Recognition of a Cold-Shock Protein by an Antibody Fv

The target was a cold-shock protein from a Magnetococcales bacterium, one of a family of small proteins that bind single-stranded nucleic acids. The site took in a short helix, the loop following it, and parts of nearby strands and loops. All structures and outcomes described here were predicted by a model, and none was measured in an experiment.

Target sequence: MTKGIVKWFCANKGYGFIEPIDPEGSADIFIHLTAVERSGYDQLEKGQEVLFTLEDDPRKGRKSIVSVEVV

Starting Fv: VH: EVQLVESGGGLVQPDGSLRLSCAVSGYSLNYNRRMNWIRQAPGKGLEWVASVGHTGLTFYNPSVKGRITISRDDSKNTFYLQMNSLRAEDTAVYYCARGLQPSRPHDFAVWGQGTLVTVSS VL: DIQLTQSPSSLSASVGDRVTITCRASQSVTRGSNKYLNWYQQKPGKAPKLLIYAASTLQSGVPSRFSGSGSGTDFTLTISSLQPEDFATYYCQQGYSNLSTFGQGTKVEIK

Predicted starting complex, target first:
Amino acid sequence: MTKGIVKWFCANKGYGFIEPIDPEGSADIFIHLTAVERSGYDQLEKGQEVLFTLEDDPRKGRKSIVSVEVV
Amino acid sequence: EVQLVESGGGLVQPDGSLRLSCAVSGYSLNYNRRMNWIRQAPGKGLEWVASVGHTGLTFYNPSVKGRITISRDDSKNTFYLQMNSLRAEDTAVYYCARGLQPSRPHDFAVWGQGTLVTVSS
Amino acid sequence: DIQLTQSPSSLSASVGDRVTITCRASQSVTRGSNKYLNWYQQKPGKAPKLLIYAASTLQSGVPSRFSGSGSGTDFTLTISSLQPEDFATYYCQQGYSNLSTFGQGTKVEIK
């Protein structure tokens, strides 16, 4: 799991971005509302500290956030 | 203030079907909140049945998987429980419920009055 | 599935008694400092009422004689001085999993 801060999240748009804490200066990571709902939440809020997991997405050929935990 | 009102309960024969509705007022389903059905057989405890998120993502109690479908129509501010292949053990009062806050969608703070479904042979 | 077992299944007590109900989960329902164990009160013919969420936080409008405690797998609901209106069935429930579950209930009868 990787630690990050919710940069912003918009439930109406159905996505947001997480700013990784480590390594510093890493690009913001996209998170879709479906991954948030699967993780047990209806939405995320700006400033929440989270632990998140990336896994390979066979359809996209890249890693996607599959789970998030608010700490 | 948020209110939830169930309807559609009644008497049904085994292997029959019934659709329950939960009308929501004081809150728009266009805002993202997970909606839930919980049931209680006469003289028995509470059993969570199903939930549906804003994206349409659904979760079901294994005891009802394959027979029950939850859905929502945000334009009508209503969500539904379609029950098929009904059995005697499905006899219960069915409640709709909403969580307290988005970070805790299964802290069921708002409940309807319930609607009775009776499956009799 | 996360199973919740309440103890006792029923009890009788007098007005003014201290009442304790326990709930044991088959696995931890705590994530970090967040506790996903709730308590409900239900009176005959009525919908359940949320009493306590996050193990120990009183819902608005709930009398201060109700309190909750615990973490991990072991949780307790306490009524410090039982009142006649507390005749009801009490349920614990976990919201840790998207597949939420309830305990079997504890019926509290007033002598």
């Amino acid at each position: 799991m990787t630690k990050g801060i919710v940069k912003w999240f918009c439930a109406n748009k159905g996505y947001g971005f997480i700013e990784p804490i480590d390594p510093e200066g890493s690009a913001d990571i996209f998170i879709h509302l479906t991954a948030v709902e699967r993780s047990g939440y209806d939405q995320l809020e700006k400033g929440q500290e989270v632990l998140f997991t990336l896994e390979d997405d066979p359809r996209k050929g890249r890693k996607s956030i599959v789970s998030v935990e608010v700490v | 203030e948020v209110q939830l009102v169930e309807s559609g309960g009644g008497l049904v024969q085994p292997d029959g079907s019934l659709r329950l509705s939960c009308a929501v007022s004081g809150y728009s389903l266009n805002y993202n909140r997970r909606m839930n059905w919980i049931r209680q057989a006469p003289g028995k405890g509470l059993e969570w049945v199903a939930s549906v998120g804003h994206t349409g993502l659904t979760f079901y109690n294994p005891s009802v998987k394959g027979r029950i479908t939850i859905s929502r129509d945000d334009s009508k501010n209503t969500f539904y429980l379609q029950m098929n292949s009904l059995r005697a053990e499905d006899t219960a009062v069915y409640y709709c419920a909403r969580g307290l806050q988005p970070s805790r969608p299964h802290d069921f703070a708002v409940w309807g009055q319930g609607t009775l479904v009776t499956v009799s042979s | 599935d996360i199973q919740l077992t309440q103890s006792p299944s029923s009890l009788s007590a007098s007005v003014g008694d201290r009442v304790t109900i326990t709930c044991r989960a088959s696995q931890s329902v705590t994530r970090g400092s967040n506790k996903y164990l709730n308590w409900y009160q239900q009176k005959p013919g009525k919908a359940p009422k949320l009493l306590i969420y996050a193990a120990s936080t009183l819902q608005s409008g709930v009398p201060s004689r109700f309190s909750g405690s615990g973490s991990g797998t072991d949780f307790t609901l306490t009524i410090s001085s039982l009142q006649p209106e507390d005749f009801a069935t009490y349920y614990c429930q976990q919201g840790y999993s998207n597949l939420s579950t309830f305990g079997q209930g504890t019926k509290v009868e007033i002598k």

Antibody residues carry the prefix H: or L: for the heavy or light chain, and target residues have no prefix. Numbering runs sequentially along each chain and follows no antibody convention.

In the starting complex, CDR-H2 lay against L33, E37 and R38 of the target's helix. In CDR-H1, H:R33 and H:R34 formed salt bridges with D42, while CDR-H3 covered the loop from G40 to Q43. The light chain reached E69 and V70 through CDR-L1, and the backbone of R38 through CDR-L3. This Fv was the first working design, and each candidate was made from, and compared with, the working design of the moment.

The first candidate combined H:G53→S and H:T55→S in CDR-H2, and the modelled interface improved. The glycine had only grazed E37, whereas H:S53 rested against it and formed a hydrogen bond. H:S55 kept the threonine's backbone and side-chain hydrogen bonds to E37 but gave up its packing against L33 and E37, and H:N32 also lost contact with L33. A small hydroxyl donor suits a carboxylate, so the added bond plausibly outweighed the lost packing, although neither substitution was tested alone. Both entered the working design.

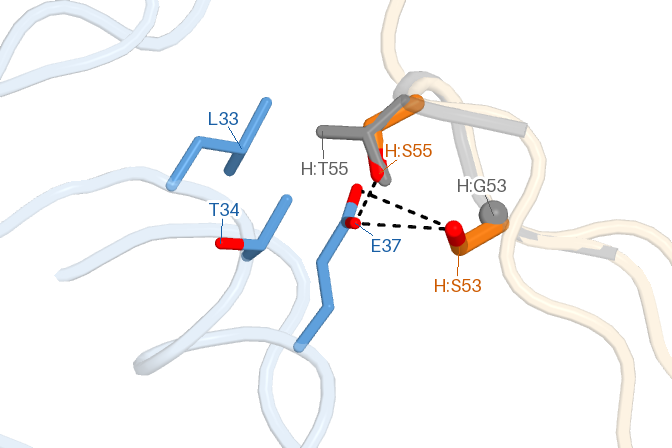
H:G53→S and H:T55→S beside target L33, T34 and E37, with old side chains in gray, new ones in orange and target residues in blue. The close-ups each come from a single predicted structure, whose polar contacts are dashed; only those that persist from model to model count as bonds in the text.

With L:G32→E in CDR-L1, predicted binding stayed about the same. The glycine had made glancing contact with V71. The glutamate reached far enough to lie against target L51, but brought its negative charge close to E69. Added packing and repulsion may have cancelled, and the glycine was retained.

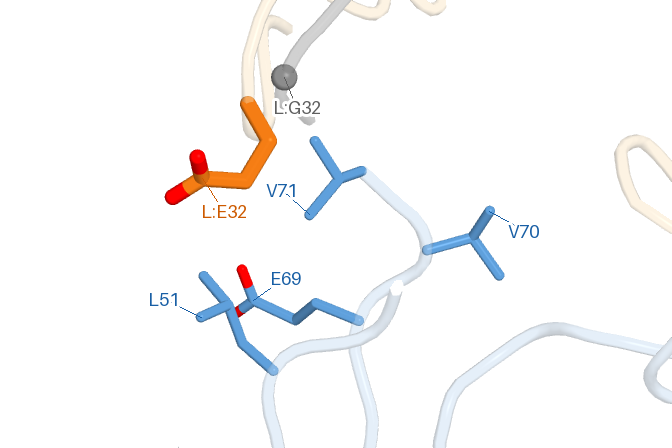
L:G32→E with target L51, E69, V70 and V71.

A candidate carrying H:N30→D, H:H54→R and L:S97→N was about as likely to bind, by the model, as the working design. In CDR-H2, H:R54 preserved the histidine's backbone hydrogen bond to E37 and added packing against L33, while H:R33 settled against D42. The other substituted positions, in CDR-H1 and CDR-L3, had no lasting contact with the target before or after. The extra packing brought no evident benefit, and the set was not kept.

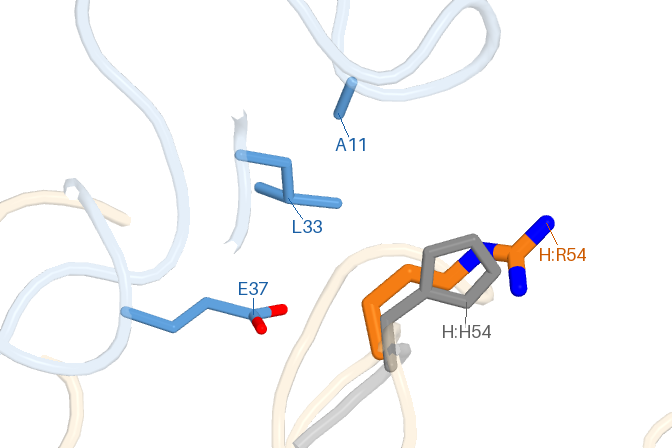
H:H54→R with target A11, L33 and E37.

The substitution H:S103→T in CDR-H3 gave a predicted gain. The serine had only brushed Y41 and Q48, whereas the threonine packed against E45 in the target's loop. Threonine keeps the hydroxyl and adds a methyl group, which probably gave a closer fit, and its branched side chain may also have steadied CDR-H3. It was carried forward.

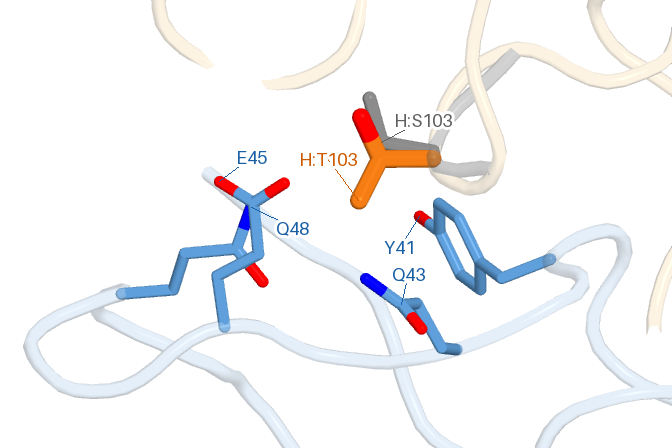
H:S103→T with target Y41, Q43, E45 and Q48.

When H:L57→E, H:T103→Q and L:N98→R were made together, the modelled interface deteriorated sharply, and no reliable binding arrangement emerged. In the working design, H:L57 of CDR-H2 had lain across T34, E37 and R38, H:T103 had met E45, and L:N98 of CDR-L3 had hydrogen-bonded to the backbone of R38. A glutamate near E37 and an arginine near R38 could each have met repulsion, but the loss could not be assigned to any one change. All were discarded.

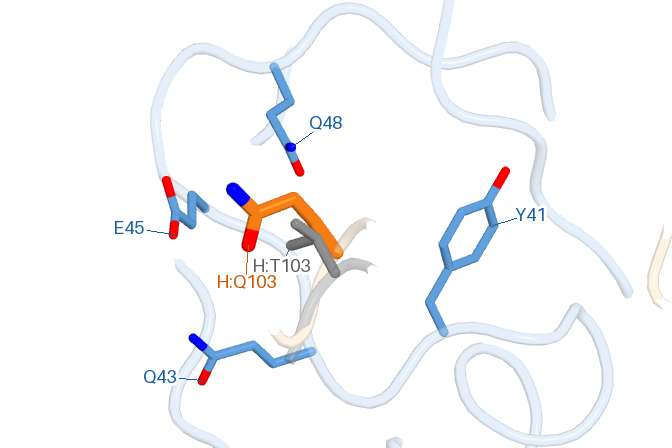
H:T103→Q with target Y41, Q43, E45 and Q48.

The candidate with H:R34→N alone, in CDR-H1, was expected to be a much weaker binder. The arginine had hydrogen-bonded to the backbones of E37 and Y41, and had held D42 through a salt bridge, packing and a hydrogen bond from its own backbone. With asparagine, the model could not place the Fv on the target with confidence. A short, neutral amide presumably could neither span the gap between helix and loop nor complement the aspartate's charge. The arginine stayed.

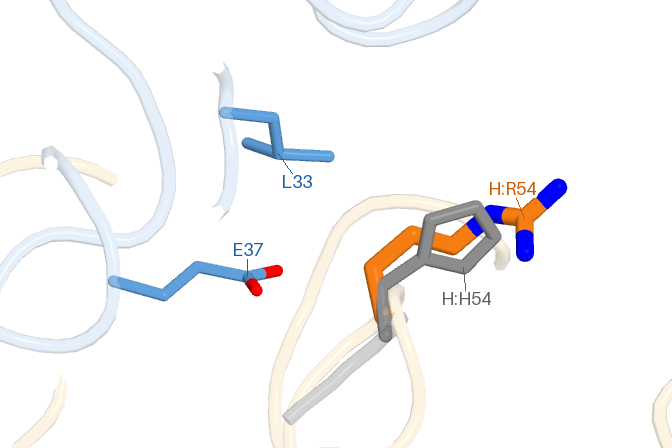
H:H54→R with target L33 and E37.



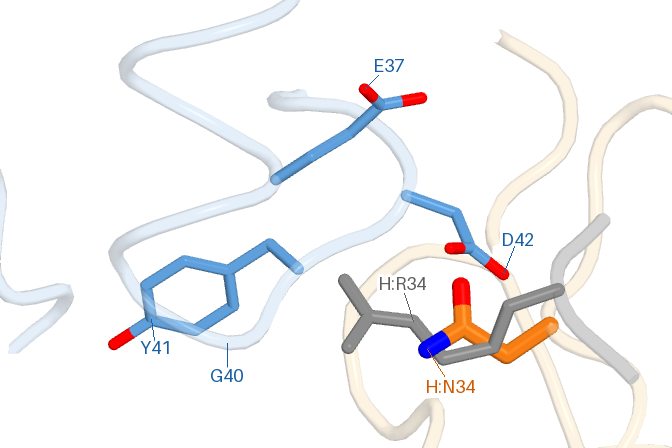
H:R34→N, overlaid on the earlier design's pose, with target E37, G40, Y41 and D42.

Combining H:R33→Y, H:R34→K and L:N98→S produced a large predicted loss and left the geometry of the complex uncertain. The substitutions removed both arginines that had paired with D42, along with the amide that had bonded to the backbone of R38. Lysine retained a positive charge, but it lacks the broad, flat guanidinium group with which arginine reaches several acceptors at once. That difference may have contributed, though the accompanying changes prevented a firm attribution. The working design was unchanged.

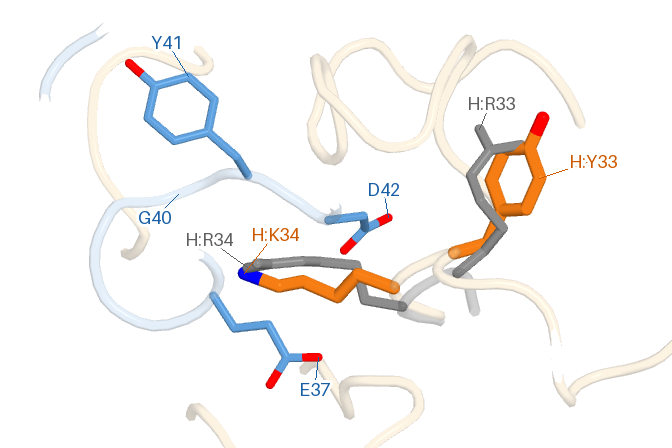
H:R33→Y and H:R34→K, overlaid on the earlier design's pose, with target E37, G40, Y41 and D42.

On its own, H:N30→D made no appreciable difference to the prediction. Neither asparagine nor aspartate at this CDR-H1 position engaged the target steadily, so the new charge apparently had nothing to act on. It was not adopted.

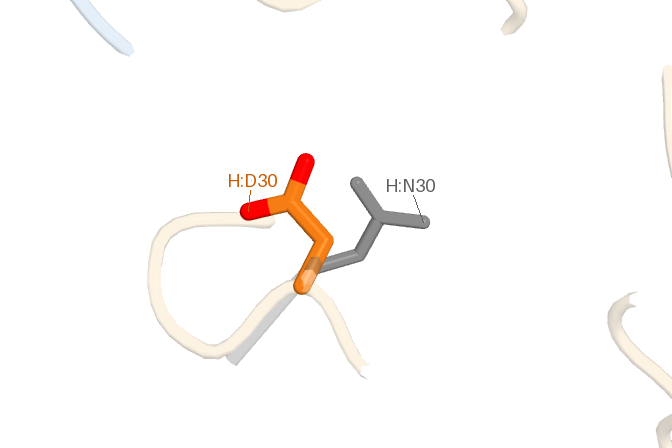
H:N30→D, with no target residue near enough to be drawn.

The pair H:R34→K and H:S53→L made the Fv far less likely to bind, by the model. No dependable complex was obtained, so only the former contacts could be examined. Both original residues had engaged E37, the arginine by bonding to its backbone and the serine through a hydrogen bond and close packing. Leucine has no hydroxyl and may have been too bulky for that space, while lysine may have failed to reproduce the arginine's links to the helix and loop. Neither was kept.

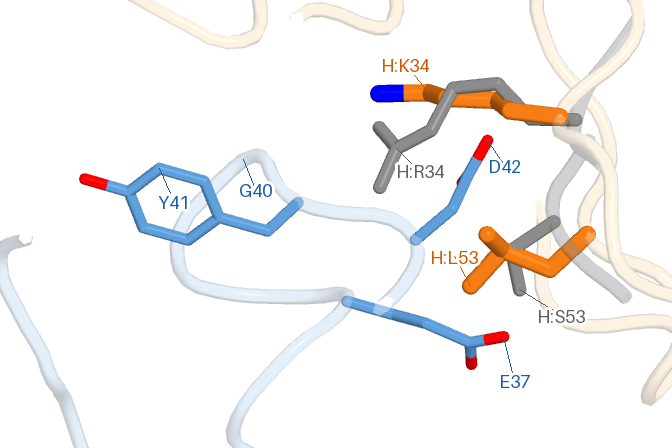
H:R34→K and H:S53→L, overlaid on the earlier design's pose, with target E37, G40, Y41 and D42.

In CDR-H3, H:P102→Y and H:P105→N gave a candidate predicted to bind much more weakly. The tyrosine still lay against Q43, but the main-chain hydrogen bond between H:P102 and D42 was gone. H:P105 had covered G40, Y41 and D42, whereas the asparagine found no stable partner. Elsewhere, H:N32 left A11, H:T103 left E45, and H:R34 lost its bond to the backbone of Y41. Proline restricts the backbone and offers a compact nonpolar surface, so one or both rings probably held CDR-H3 in a shape that matched the target's loop. Both prolines were retained.

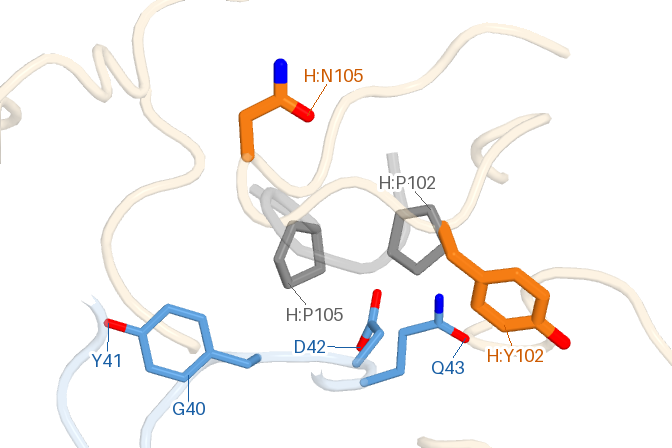
H:P102→Y and H:P105→N with target G40, Y41, D42 and Q43.

With H:H106→Q in CDR-H3 and L:N98→Y in CDR-L3, the modelled interface deteriorated. The histidine had rested against G40 and the asparagine had bonded to the backbone of R38, but neither replacement held a contact. H:L57 also lost its packing against T34. The end of the helix seemed better served by a short amide than by a large aromatic ring, although losing the histidine could also have mattered. The pair was set aside.

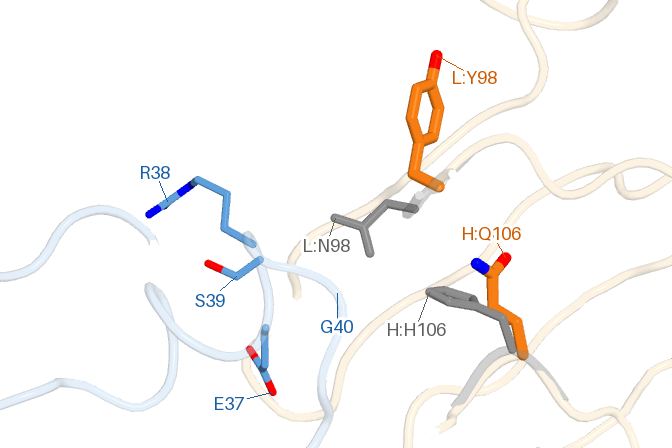
H:H106→Q and L:N98→Y with target E37, R38, S39 and G40.

The candidate bearing H:H54→R, H:L100→Q and L:Y96→V was predicted to bind more tightly. H:R54 packed against L33 and kept the backbone bond to E37. The other positions, in CDR-H3 and CDR-L3, had no steady contact in either form, yet CDR-H3 sat differently: H:P102 gained a main-chain hydrogen bond with Q43 and packing against E45, while H:T103 moved from E45 to Y41. Because H:H54→R had brought no gain in earlier combinations, an indirect effect of one or both partners on loop shape was plausible, though unproven. All three substitutions joined the working design.

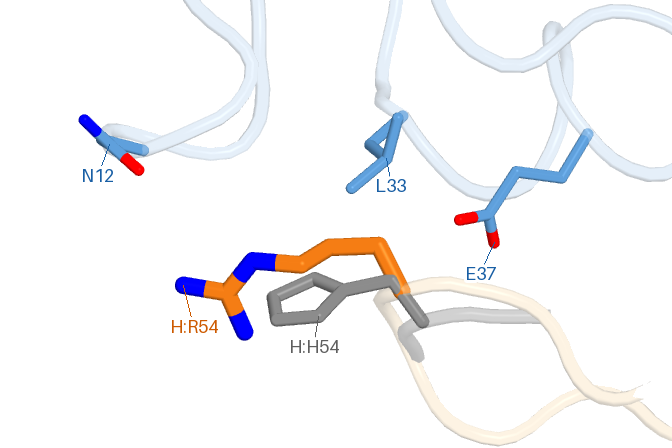
H:H54→R with target N12, L33 and E37.

Repeated in this new background, H:N30→D was neutral in the model. The position still made no persistent contact with either side chain, and the asparagine remained.

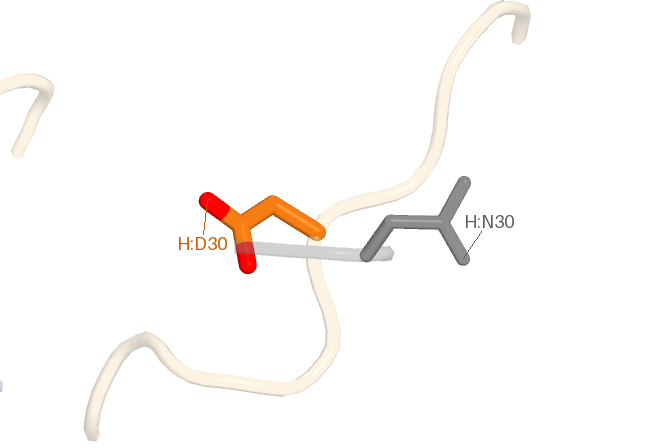
H:N30→D, with no target residue within drawing distance.

Together, H:N30→D, H:H106→Q and L:S97→N left expected binding essentially unchanged. L:S97 had only skimmed G40, and none of the new residues held on to the target. H:H106 no longer had a steady contact in this working design, so its tolerance of glutamine here did not settle its part in the earlier loss with L:N98→Y. The set was not carried forward.

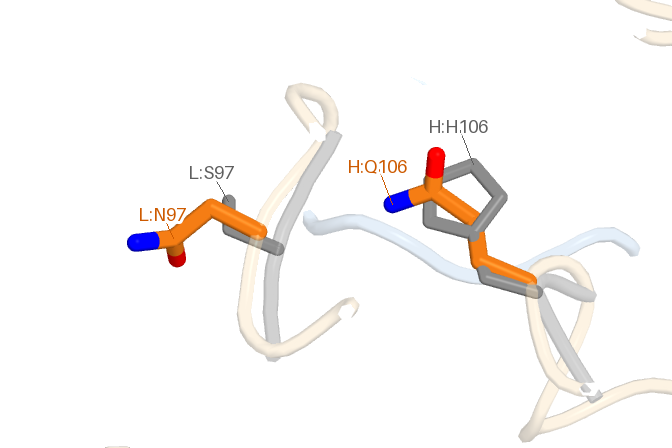
H:H106→Q and L:S97→N, with no target residue close enough to be shown.

The substitutions H:R34→K and L:N98→F led to a large predicted loss. H:K34 kept only the backbone hydrogen bond to D42, which needs no particular side chain. The salt bridge, the packing and the bonds to the backbones of E37 and Y41 all disappeared, and the phenylalanine could not replace the asparagine's bond to R38. CDR-H3 loosened too, with H:P102 losing its bond to Q43 and its contact with E45, and H:P105 leaving G40. These contacts suggested that positive charge alone could not stand in for H:R34, although the two effects were not separated. Both substitutions were rejected.

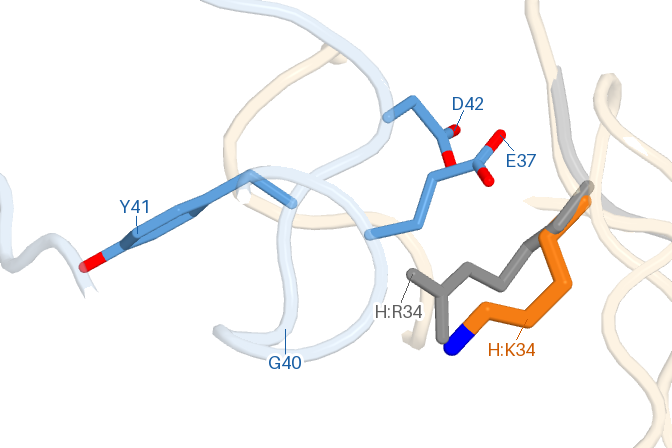
H:R34→K with target E37, G40, Y41 and D42.

Tested alone, L:S97→N yielded neither a predicted gain nor a loss. The serine's faint contact with G40 vanished, and neighbouring L:N98 acquired a hydrogen bond to the backbone of E37. The contacts did not explain why that bond brought no advantage. The serine was kept.

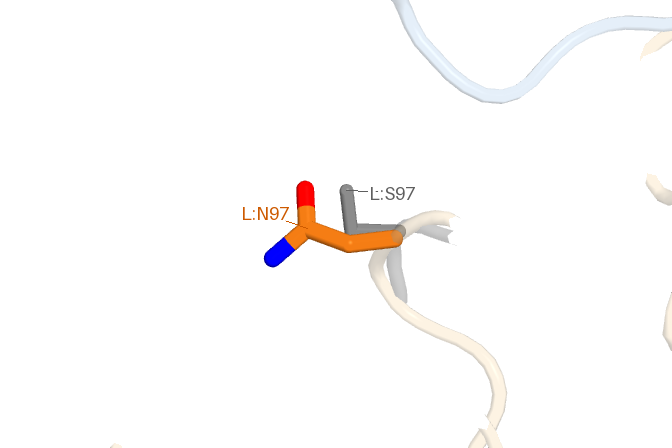
L:S97→N, with no target residue near enough to appear.

For H:L29→F in CDR-H1, computed binding was much as before. Neither leucine nor phenylalanine made sustained contact with the target, and the exchange of hydrophobic side chains was apparently tolerated by the loop. The working design kept its leucine.

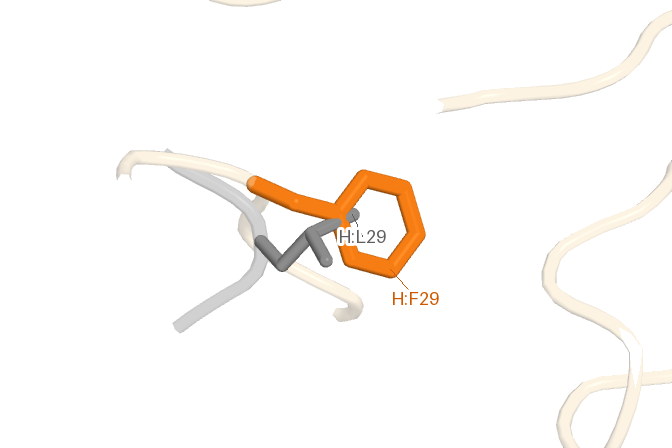
H:L29→F, with no target residue close enough to be drawn.

The best design overall therefore carried H:G53→S, H:H54→R, H:T55→S, H:L100→Q, H:S103→T and L:Y96→V. It was expected to be a much stronger binder than the starting Fv, and its interface was predicted with confidence.

Final Fv: VH: EVQLVESGGGLVQPDGSLRLSCAVSGYSLNYNRRMNWIRQAPGKGLEWVASVSRSGLTFYNPSVKGRITISRDDSKNTFYLQMNSLRAEDTAVYYCARGQQPTRPHDFAVWGQGTLVTVSS VL: DIQLTQSPSSLSASVGDRVTITCRASQSVTRGSNKYLNWYQQKPGKAPKLLIYAASTLQSGVPSRFSGSGSGTDFTLTISSLQPEDFATYYCQQGVSNLSTFGQGTKVEIK

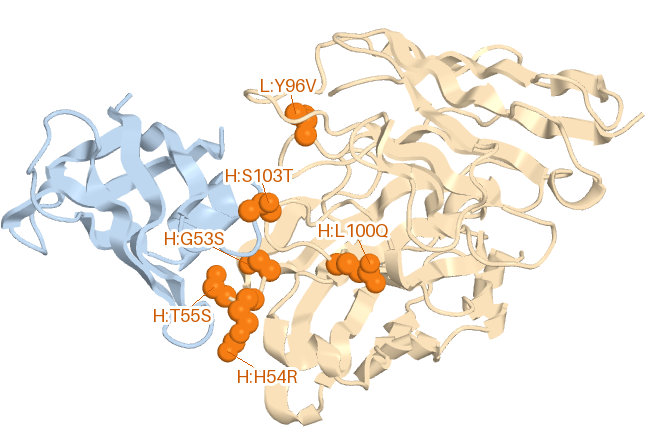
The whole final complex, with the target in pale blue, the Fv in pale orange and side chains that differ from the start as orange spheres.

The predictions favored a binder that engaged the acidic residues E37 and D42 together with the exposed backbone between them. The clearest requirement was arginine at H:34, which paired with D42 and tied the helix to the loop. Around E37, small hydroxyl side chains at H:53 and H:55 were favored as a pair, flanked by H:L57 against E37 and H:R54 against L33. The loop from G40 to E45 was best matched by prolines at H:102 and H:105, with threonine preferred to serine at H:103. On the light chain, the short amide of L:N98 bonded to the backbone of R38, while L:R31, L:G32 and L:N34 extended the hydrogen bonding to the strand from V68 to V70, a region that was little tested. H:Q100 and L:V96 accompanied a predicted gain without steadily touching the target.

The model disfavored every candidate that replaced H:R34, even with lysine, and every one that replaced L:N98, though only H:R34→N was tested in isolation. Bulk at H:53, an acid at H:57 and removal of the CDR-H3 prolines also belonged to combinations with large predicted losses and were best avoided. Substitutions at the margins, at H:29, H:30, L:32 and L:97, offered no predicted advantage.